Interviewer: What surface does this antibody Fv cover?

Designer: It covers a glycine-rich loop and neighbouring helices on a GCN5 family acetyltransferase from Alphaproteobacteria. All structures and binding effects here are model predictions, not experimental findings.

Interviewer: The target is: MPFEPVIRETDTPSLESYQQGLAVLRAFTGQQVGPPDNHDFALLITAPGETAVLGGLWAQSRWGAFYIDMIVVPEALRGTGVGTDLMTRAEAEARRRGCHLMWLDTYAFQARPFYERLGFEVFATMEGPAPFYPRWFMRKGLG

The starting Fv is: VH: QVQLVQSGAEVKKPGASVKVSCKASGYKFENFTHVWVRQAPGQGLEWMGDLLPLLNNAFYSENFKGRVTMTRDTSTSTVYMELSSLRSEDTAVYYCARERDETGGIDHWGQGTLVTVSS VL: DIQMTQSPSSLSASVGDRVTITCQASQDTYLYVSWYQQKPGKAPKLLIYYTDNLADGVPSRFSGSGSGQDYTLTISSLQPEDFATYYCLQTFSKQFTFGQGTKLEIK

Computed backbone of the complex, before any changes:
């Protein structure tokens, strides 16, 4: 039924409002393409015997694509192969899930050569005038 | 203790091939990129290529494309560099080394292997 | 390919001097520049990685700086053991390229 909608602005959206919007989206998407195919994944770094998370990798798969949302290697572990270990474990999981593609985005001041060494390639660049930092979108086929 | 120990010096004739080995110890061998760099007598450093053992993927310098092959044996933690169709200008010290992942930087080097190519 | 032009190609200096060596890249390297010291008959040794990070065991008189295409290695007070050849390396491109080297000699 049509109605007169109210549209409100906020610079401080609550987590609850976001979840309500997501539920509406998921109901619509389910009618079009079936249930959502969004599965989370994380690798967590802790000190031995502790539960505090010092870094890790966060990802999600959706419709055959594995998106790496965030990778954080604590400073003390950088350059020691931990980042490579995280990425390789993520690739193994993407393959186990049947994904055909891994992808991520990174800024120009971040680790592009690291991802390229692991077989990712830039497929899109978002540019703009200063102070905008170029943003690279990178992918790796799992075919 | 991170160590990279290379095979001994070699003397070759033009047209031959050479295969240099580099045995790693003291770190998670598979997780580090291994780099090959050469230095001709009195000359600077020249990158030849590298390999990440975990993925068995290699990147080669365009200056050596078609003549260089890099391989590894994970059971012995050893990387290899093979250079074919040798010429006299290939006379050099060949180094294997290890690169830091996120930041770059070649932080540990083997002792070098002298390869002499003479007729 | 990213070319690295290192200057000067050679340099004479006295103990206690401040020494500056520069590398200019043919394009932006996004801070992926490292510096190496090599003494005769020895393998190179990493001094600085990712522009300004001091490698383990390297004296604090060594420092690095730069951005974009211009990078610098500085020795704040030259010591007798610093006579060597110095190289920069860019690793932003898959085609790694060294500078041609700077030979540092004692006066």
């Amino acid at each position: 039924m049509p109605f007169e909608p109210v549209i409100r602005e906020t610079d401080t959206p609550s987590l609850e409002s976001y979840q309500q919007g997501l539920a509406v989206l998921r109901a619509f998407t389910g009618q079009q393409v079936g249930p959502p195919d969004n599965h989370d994944f994380a690798l967590l770094i802790t000190a031995p015997g502790e539960t505090a998370v010092l870094g890790g990798l966060w990802a999600q798969s959706r419709w055959g694509a594995f998106y790496i949302d965030m990778i954080v290697v604590p400073e003390a572990l950088r350059g020691t192969g931990v980042g490579t270990d995280l990425m390789t474990r993520a690739e193994a999981e993407a393959r186990r899930r049947g994904c055909h593609l891994m992808w991520l985005d990174t800024y120009a001041f971040q680790a592009r050569p690291f991802y390229e060494r692991l077989g990712f390639e830039v497929f899109a660049t978002m540019e703009g005038p200063a102070p905008f930092y170029p943003r690279w979108f990178m992918r790796k086929g799992l075919g | 203790q991170v160590q990279l120990v290379q095979s001994g010096a070699e003397v070759k004739k033009p047209g031959a091939s050479v295969k240099v080995s580099c045995k790693a110890s003291g770190y998670k061998f598979e997780n580090f990129t291994h780099v090959w760099v050469r230095q001709a007598p009195g000359q600077g450093l020249e990158w030849m290529g590298d390999l990440l053992p975990l993925l068995n993927n290699a990147f080669y310098s365009e200056n050596f494309k078609g003549r260089v092959t890099m391989t590894r044996d994970t059971s012995t933690s050893t990387v290899y560099m093979e250079l074919s169709s040798l010429r006299s200008e290939d006379t050099a010290v060949y180094y294997c080394a290890r690169e830091r992942d996120e930041t770059g930087g070649i932080d540990h080097w083997g002792q070098g292997t002298l390869v002499t190519v003479s007729s | 390919d990213i070319q690295m032009t290192q200057s000067p190609s050679s340099l004479s200096a006295s103990v206690g001097d401040r020494v500056t060596i520069t590398c200019q890249a043919s394009q932006d390297t996004y801070l992926y520049v490292s510096w190496y010291q090599q003494k005769p008959g020895k393998a190179p040794k990493l001094l600085i990685y990712y522009t300004d990070n001091l490698a383990d065991g390297v004296p604090s008189r060594f420092s690095g700086s730069g951005s974009g295409q211009d990078y610098t290695l500085t020795i704040s007070s030259l010591q007798p053991e610093d006579f060597a050849t110095y190289y920069c390396l860019q690793t932003f491109s898959k085609q790694f390229t060294f500078g041609q080297g700077t030979k540092l000699e004692i006066k």

How do we tell their residues apart?

Designer: Binder residues carry HC for heavy chain or LC for light chain, and the rest are the target's. Numbering is sequential along each chain, not an antibody scheme.

Interviewer: What comes of HC asparagine 31 to histidine with HC glutamate 102 to tyrosine?

Designer: HC Asn31 grazes Gly81, Thr84 and Asp85, while HC Glu102 hydrogen-bonds to the Gly79 and Gly83 backbone. The design ranks lower than its parent, the best design so far. The histidine meets Asp85, the tyrosine lies against Ala111 and Phe114, and HC Asp101 loses its Thr84 bonds. Lost hydrogen bonding may be the cost, though neither edit is isolated.

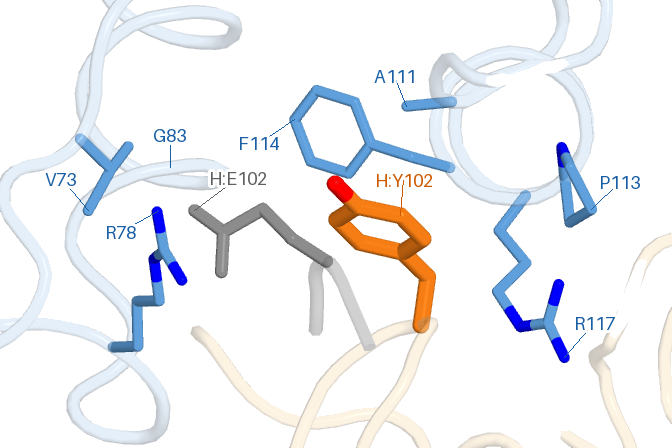
HC glutamate 102 to tyrosine near Ala111 and Phe114, with the old side chain gray, the new orange and target residues blue. The close-ups each come from a single predicted structure, whose polar contacts are dashed; only those that persist from model to model count as bonds in the text.

Interviewer: And HC arginine 100 to leucine with LC phenylalanine 92 to leucine?

Designer: HC Arg100 bonds to the Arg78 backbone, and LC Phe92 covers Arg112, Pro113 and Trp136. The modelled interface deteriorates sharply. No reliable pose emerges, so contacts cannot explain why.

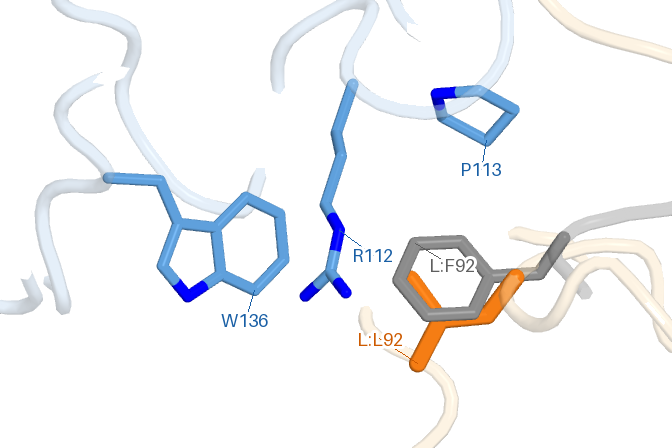
LC phenylalanine 92 to leucine, with Arg112, Pro113 and Trp136.

Interviewer: What about HC aspartate 101 to leucine?

Designer: The aspartate hydrogen-bonds to Gly79, Gly81 and Thr84. The ranking hardly moves. Leucine rests against Phe114 and Arg117, perhaps making up in packing what it loses in bonds.

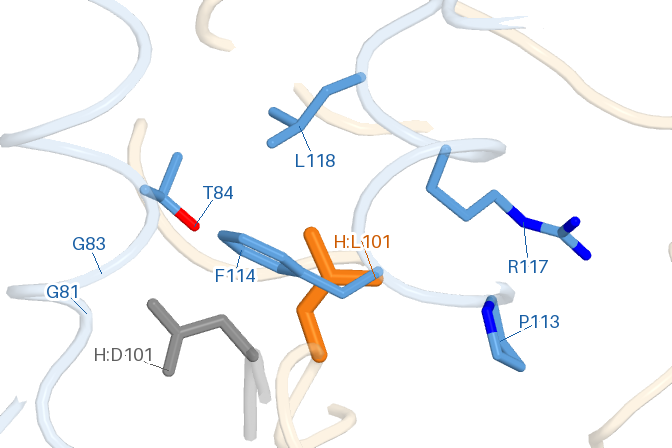
HC aspartate 101 to leucine, with Thr84, Phe114 and Arg117.

Interviewer: How does HC leucine 54 to serine fare?

Designer: This CDR-H2 leucine leans on Thr88. The edit is expected to help, and the design becomes the parent. Serine only brushes Thr84 and Thr88, but HC Leu55 now reaches Thr88 and HC Asn57 bonds to the Leu118 backbone. A smaller residue probably lets its neighbours settle closer.

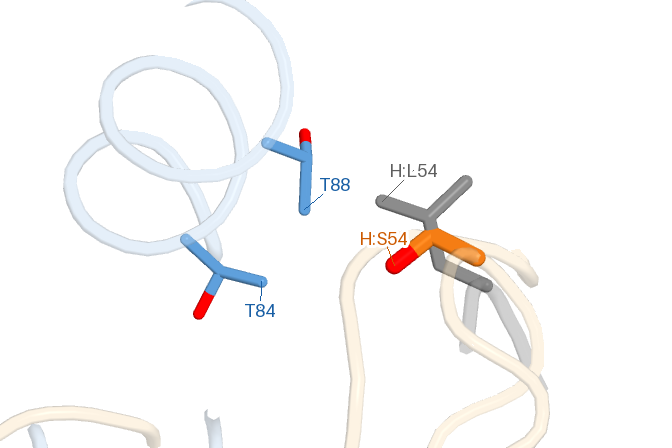
HC leucine 54 to serine, beside Thr84 and Thr88.

Interviewer: And HC asparagine 31 to tyrosine?

Designer: In this parent, the CDR-H1 asparagine contacts Gly81 and Asp85. The design ranks about level. Tyrosine adds Thr84 and Thr88, but the wider contact brings no evident benefit.

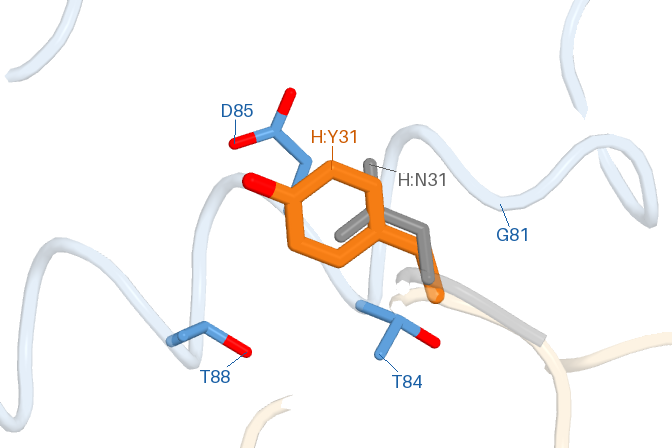
HC asparagine 31 to tyrosine, with Gly81, Thr84, Asp85 and Thr88.

Interviewer: How about LC phenylalanine 92 to tryptophan?

Designer: This CDR-L3 ring lies against Arg112 and Pro113. The edit is expected to make little difference. Tryptophan keeps the same partners, so its larger ring seems to add nothing useful.

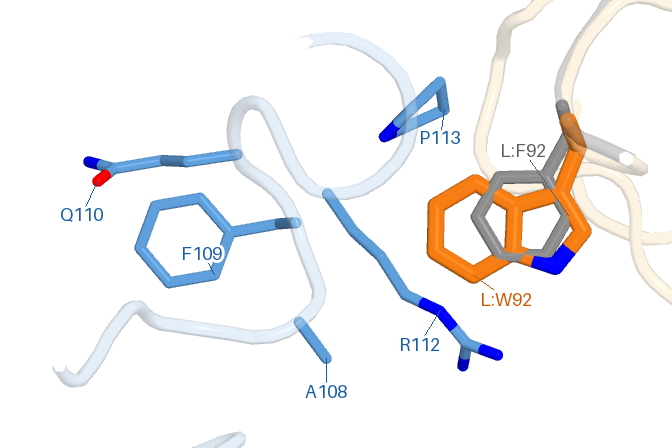
LC phenylalanine 92 to tryptophan, beside Arg112 and Pro113.

Interviewer: What does HC leucine 52 to phenylalanine do?

Designer: The leucine sits against Thr84. The modelled interaction gets weaker. The ring reaches Leu118 and salt bridges form elsewhere, yet HC Asn31 leaves Gly81 and Asp85, and HC Leu55 leaves Thr88. The added bulk may displace them.

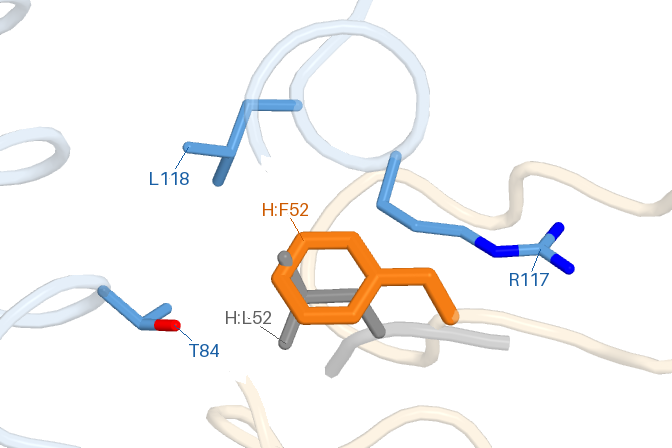
HC leucine 52 to phenylalanine, near Thr84 and Leu118.

Interviewer: What about HC glutamate 99 to proline with HC aspartate 101 to phenylalanine?

Designer: In CDR-H3, HC Glu99 forms a salt bridge with Arg117, while HC Asp101 bonds to Thr84 and the backbone from Gly79 to Gly81. The pair is expected to hurt. Proline makes no lasting contact, and phenylalanine lies on Arg78 and Gly79. HC Arg100 and HC Glu102 also lose backbone bonds, suggesting a disrupted polar network.

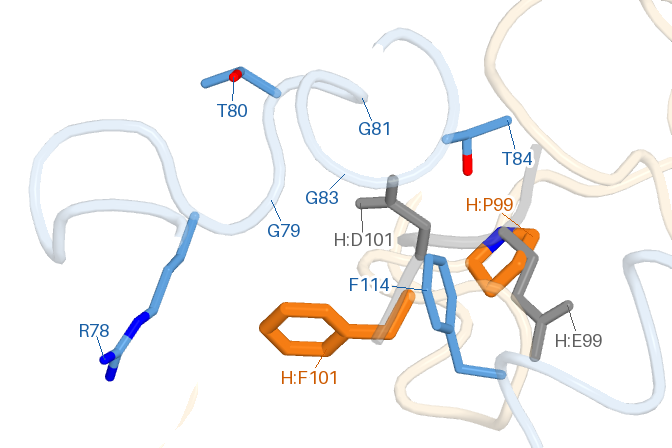
HC glutamate 99 to proline and HC aspartate 101 to phenylalanine, near Arg78 and Gly79.

Interviewer: And LC tyrosine 32 to isoleucine with LC lysine 94 to glutamine?

Designer: The tyrosine touches Pro113 and the lysine Glu116. The modelled interface is about as good as before. Isoleucine keeps the Pro113 contact, which may suffice, while glutamine only skims Glu116 and Arg117.

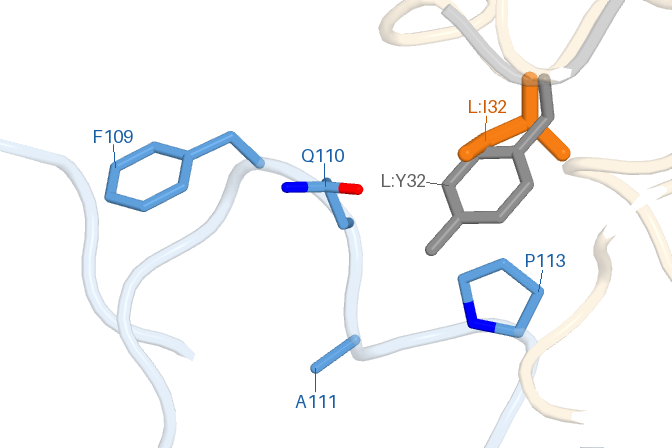
LC tyrosine 32 to isoleucine, with Gln110 and Pro113.

Interviewer: How about HC serine 54 to alanine with HC leucine 55 to phenylalanine?

Designer: The serine makes little contact, and the leucine spans Thr88 and Leu118. The ranking holds steady. Alanine stays marginal, while phenylalanine adds Glu91. This fits small size mattering more than the hydroxyl at HC position 54.

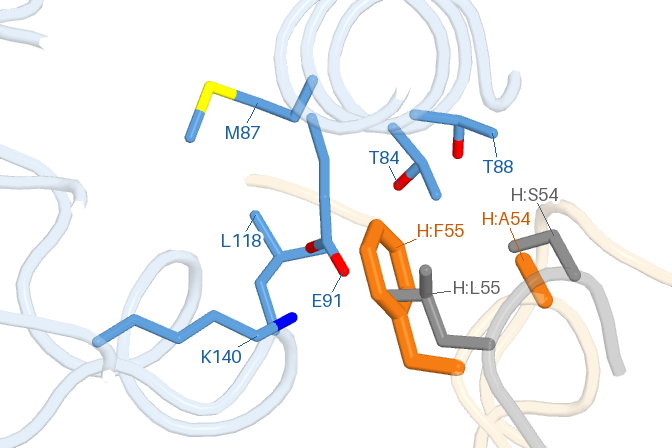
HC serine 54 to alanine and HC leucine 55 to phenylalanine, with Thr88, Glu91 and Leu118.

Interviewer: What follows from HC phenylalanine 59 to tryptophan with LC tyrosine 32 to asparagine?

Designer: The old rings rest on Arg117 and Pro113, respectively. Little change is expected. Tryptophan only grazes Glu116 and Arg117, while asparagine retains Pro113. New backbone bonds elsewhere may offset the looser packing.

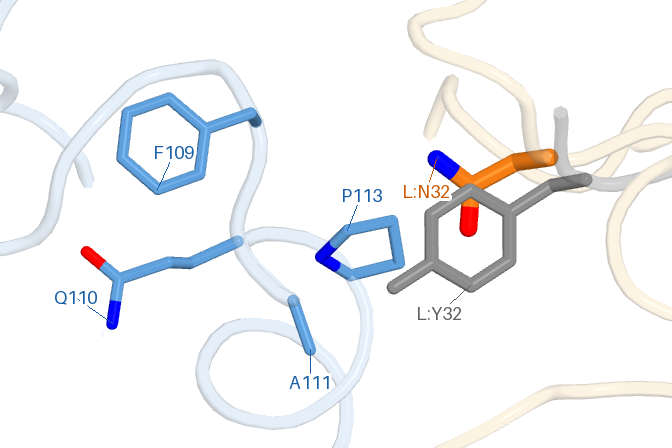
LC tyrosine 32 to asparagine, near Phe109 and Pro113.

Interviewer: And LC tyrosine 32 to phenylalanine alone?

Designer: Again the tyrosine's partner is Pro113. The modelled interaction is essentially unchanged. Phenylalanine keeps that contact, so the hydroxyl seems dispensable in this parent.

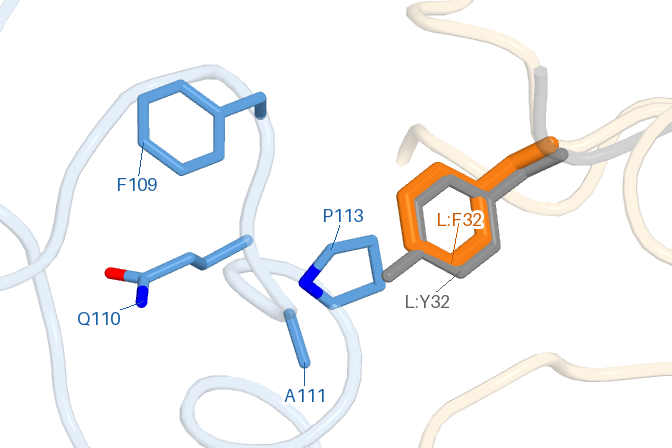
LC tyrosine 32 to phenylalanine, beside Gln110 and Pro113.

Interviewer: What about HC lysine 28 to proline with HC asparagine 57 to valine?

Designer: The lysine has no stable target contact, and the asparagine bonds to the Arg117 and Leu118 backbone. The modelled interface improves, and both edits join HC Ser54 in the parent. Proline brushes Thr80, and valine nestles against Leu118 and Gly119. HC Ser54 gains a bond to Thr88, HC Leu55 reaches Glu91 and HC Phe59 meets Glu116. CDR-H2 may fit more snugly, but either edit could be responsible.

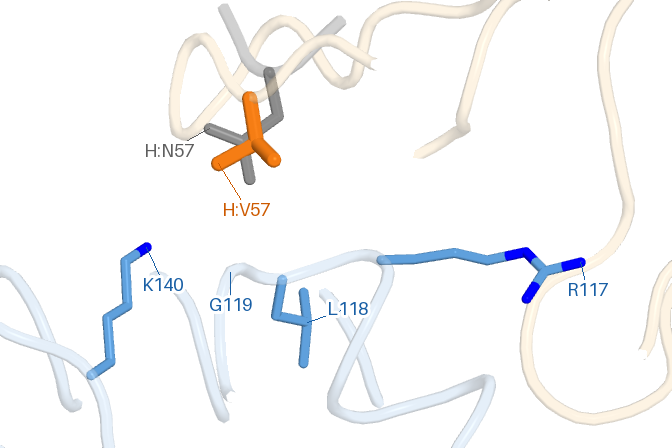
HC asparagine 57 to valine, with Arg117, Leu118 and Gly119.

Interviewer: How does HC aspartate 101 to isoleucine fare?

Designer: The aspartate still bonds to the glycine-rich loop and Thr84. This design ranks lower. Isoleucine shifts to Phe114 and Arg117, and both the HC Glu99 salt bridge and the HC Arg100 bond disappear. Since leucine is tolerated in the starting design, isoleucine's branching or the different parent may matter.

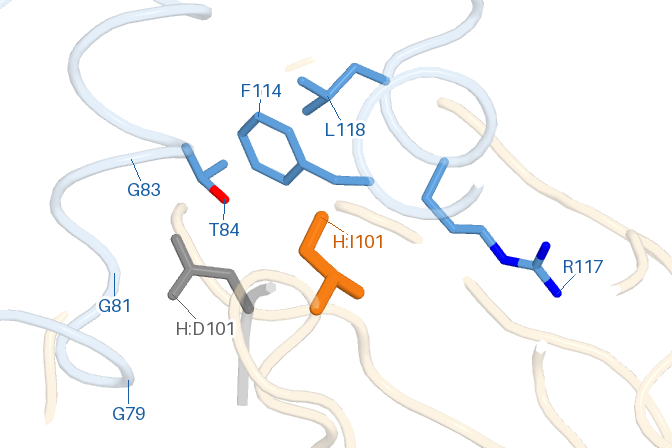
HC aspartate 101 to isoleucine, with Gly79, Phe114 and Arg117.

Interviewer: And HC arginine 100 to tyrosine?

Designer: Arginine bonds to the Arg78 backbone and lies on Gly79. The modelled interaction gets much weaker. Tyrosine touches both without that bond, and HC Asp101 loses its bonds to Gly79 and Thr80. Arginine, a long hydrogen-bond donor, probably anchors this stretch of CDR-H3.

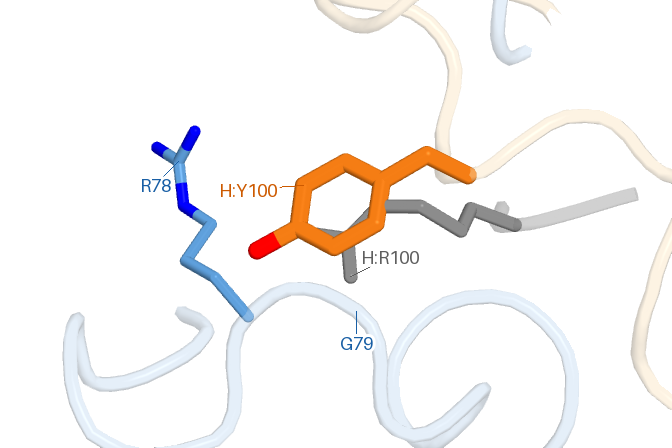
HC arginine 100 to tyrosine, beside Arg78 and Gly79.

Interviewer: What comes of HC asparagine 31 to aspartate with HC phenylalanine 32 to leucine?

Designer: The asparagine contacts Gly81, Thr84 and Asp85, and the ring covers Thr80 and Gly81. These edits are expected to hurt badly. Those contacts persist, but the new carboxylate sits near Asp85, and CDR-H2 loses contacts with Thr88 and Glu91. Charge repulsion is plausible, though losing the ring may contribute.

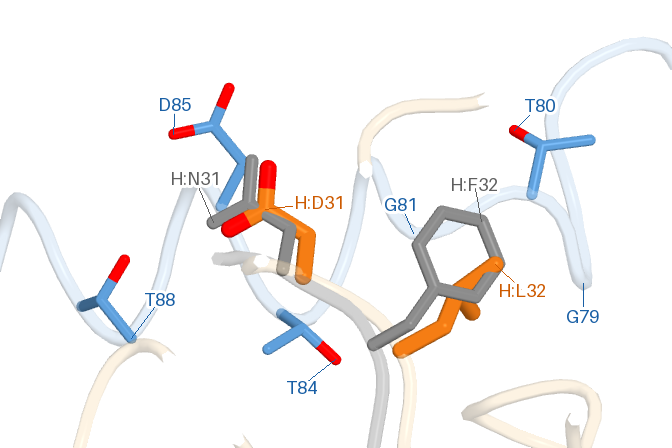
HC asparagine 31 to aspartate and HC phenylalanine 32 to leucine, with Thr80, Gly81 and Asp85.

Interviewer: And LC tyrosine 30 to isoleucine with LC tyrosine 32 to threonine?

Designer: LC Tyr30 meets Phe109, while LC Tyr32 now bonds to the Gln110 backbone besides touching Pro113. The modelled interface deteriorates. Isoleucine contacts Phe109 and Trp136, but threonine finds no steady partner. Every tolerated replacement of LC Tyr32 keeps Pro113, so that loss is a likely cause, though not an isolated one.

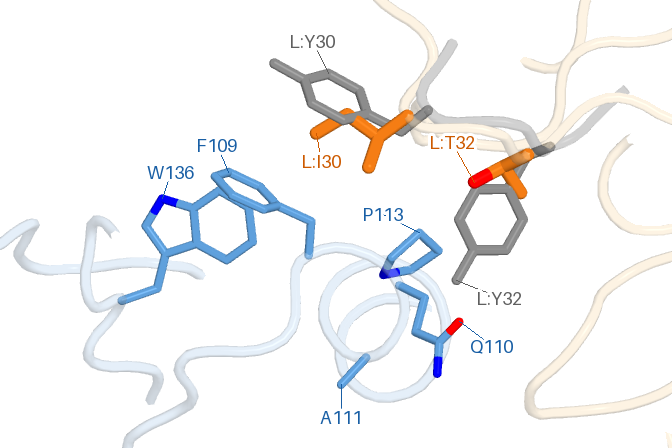
LC tyrosine 30 to isoleucine and LC tyrosine 32 to threonine, with Phe109, Pro113 and Trp136.

Interviewer: Which design is best overall?

Designer: The one carrying HC Pro28, HC Ser54 and HC Val57, which ranks far higher than the start and has a confidently predicted interface.

Its sequence is: VH: QVQLVQSGAEVKKPGASVKVSCKASGYPFENFTHVWVRQAPGQGLEWMGDLLPSLNVAFYSENFKGRVTMTRDTSTSTVYMELSSLRSEDTAVYYCARERDETGGIDHWGQGTLVTVSS VL: DIQMTQSPSSLSASVGDRVTITCQASQDTYLYVSWYQQKPGKAPKLLIYYTDNLADGVPSRFSGSGSGQDYTLTISSLQPEDFATYYCLQTFSKQFTFGQGTKLEIK

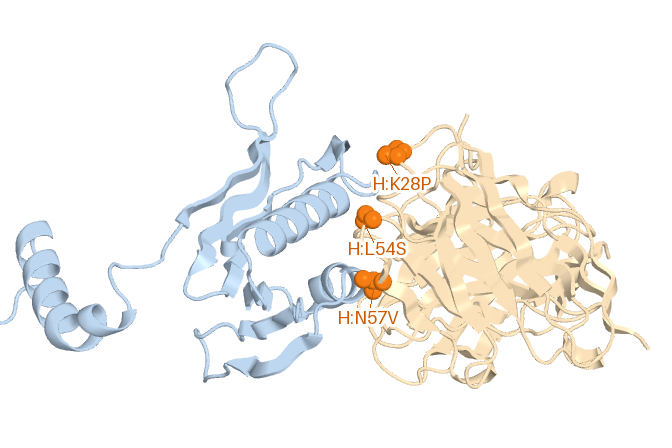
The whole complex, with the target pale blue, the binder pale orange and the edited side chains as orange spheres.

Interviewer: What does this target want from a binder?

Designer: The predictions favor polar partners for the backbone from Arg78 to Gly81, especially HC Arg100, supported by HC Asp101 and HC Glu102, with HC Glu99 pairing with Arg117. They favor a small residue at HC position 54, with HC Leu52, HC Leu55 and HC Val57 packing around Leu118. Phe109 and Pro113 suit the rings of LC Tyr30, LC Tyr32 and LC Phe92, though LC position 32 accepts other side chains that reach Pro113. The predictions discourage replacing HC Arg100, putting a ring at HC position 52 and, less certainly, placing negative charge beside Asp85.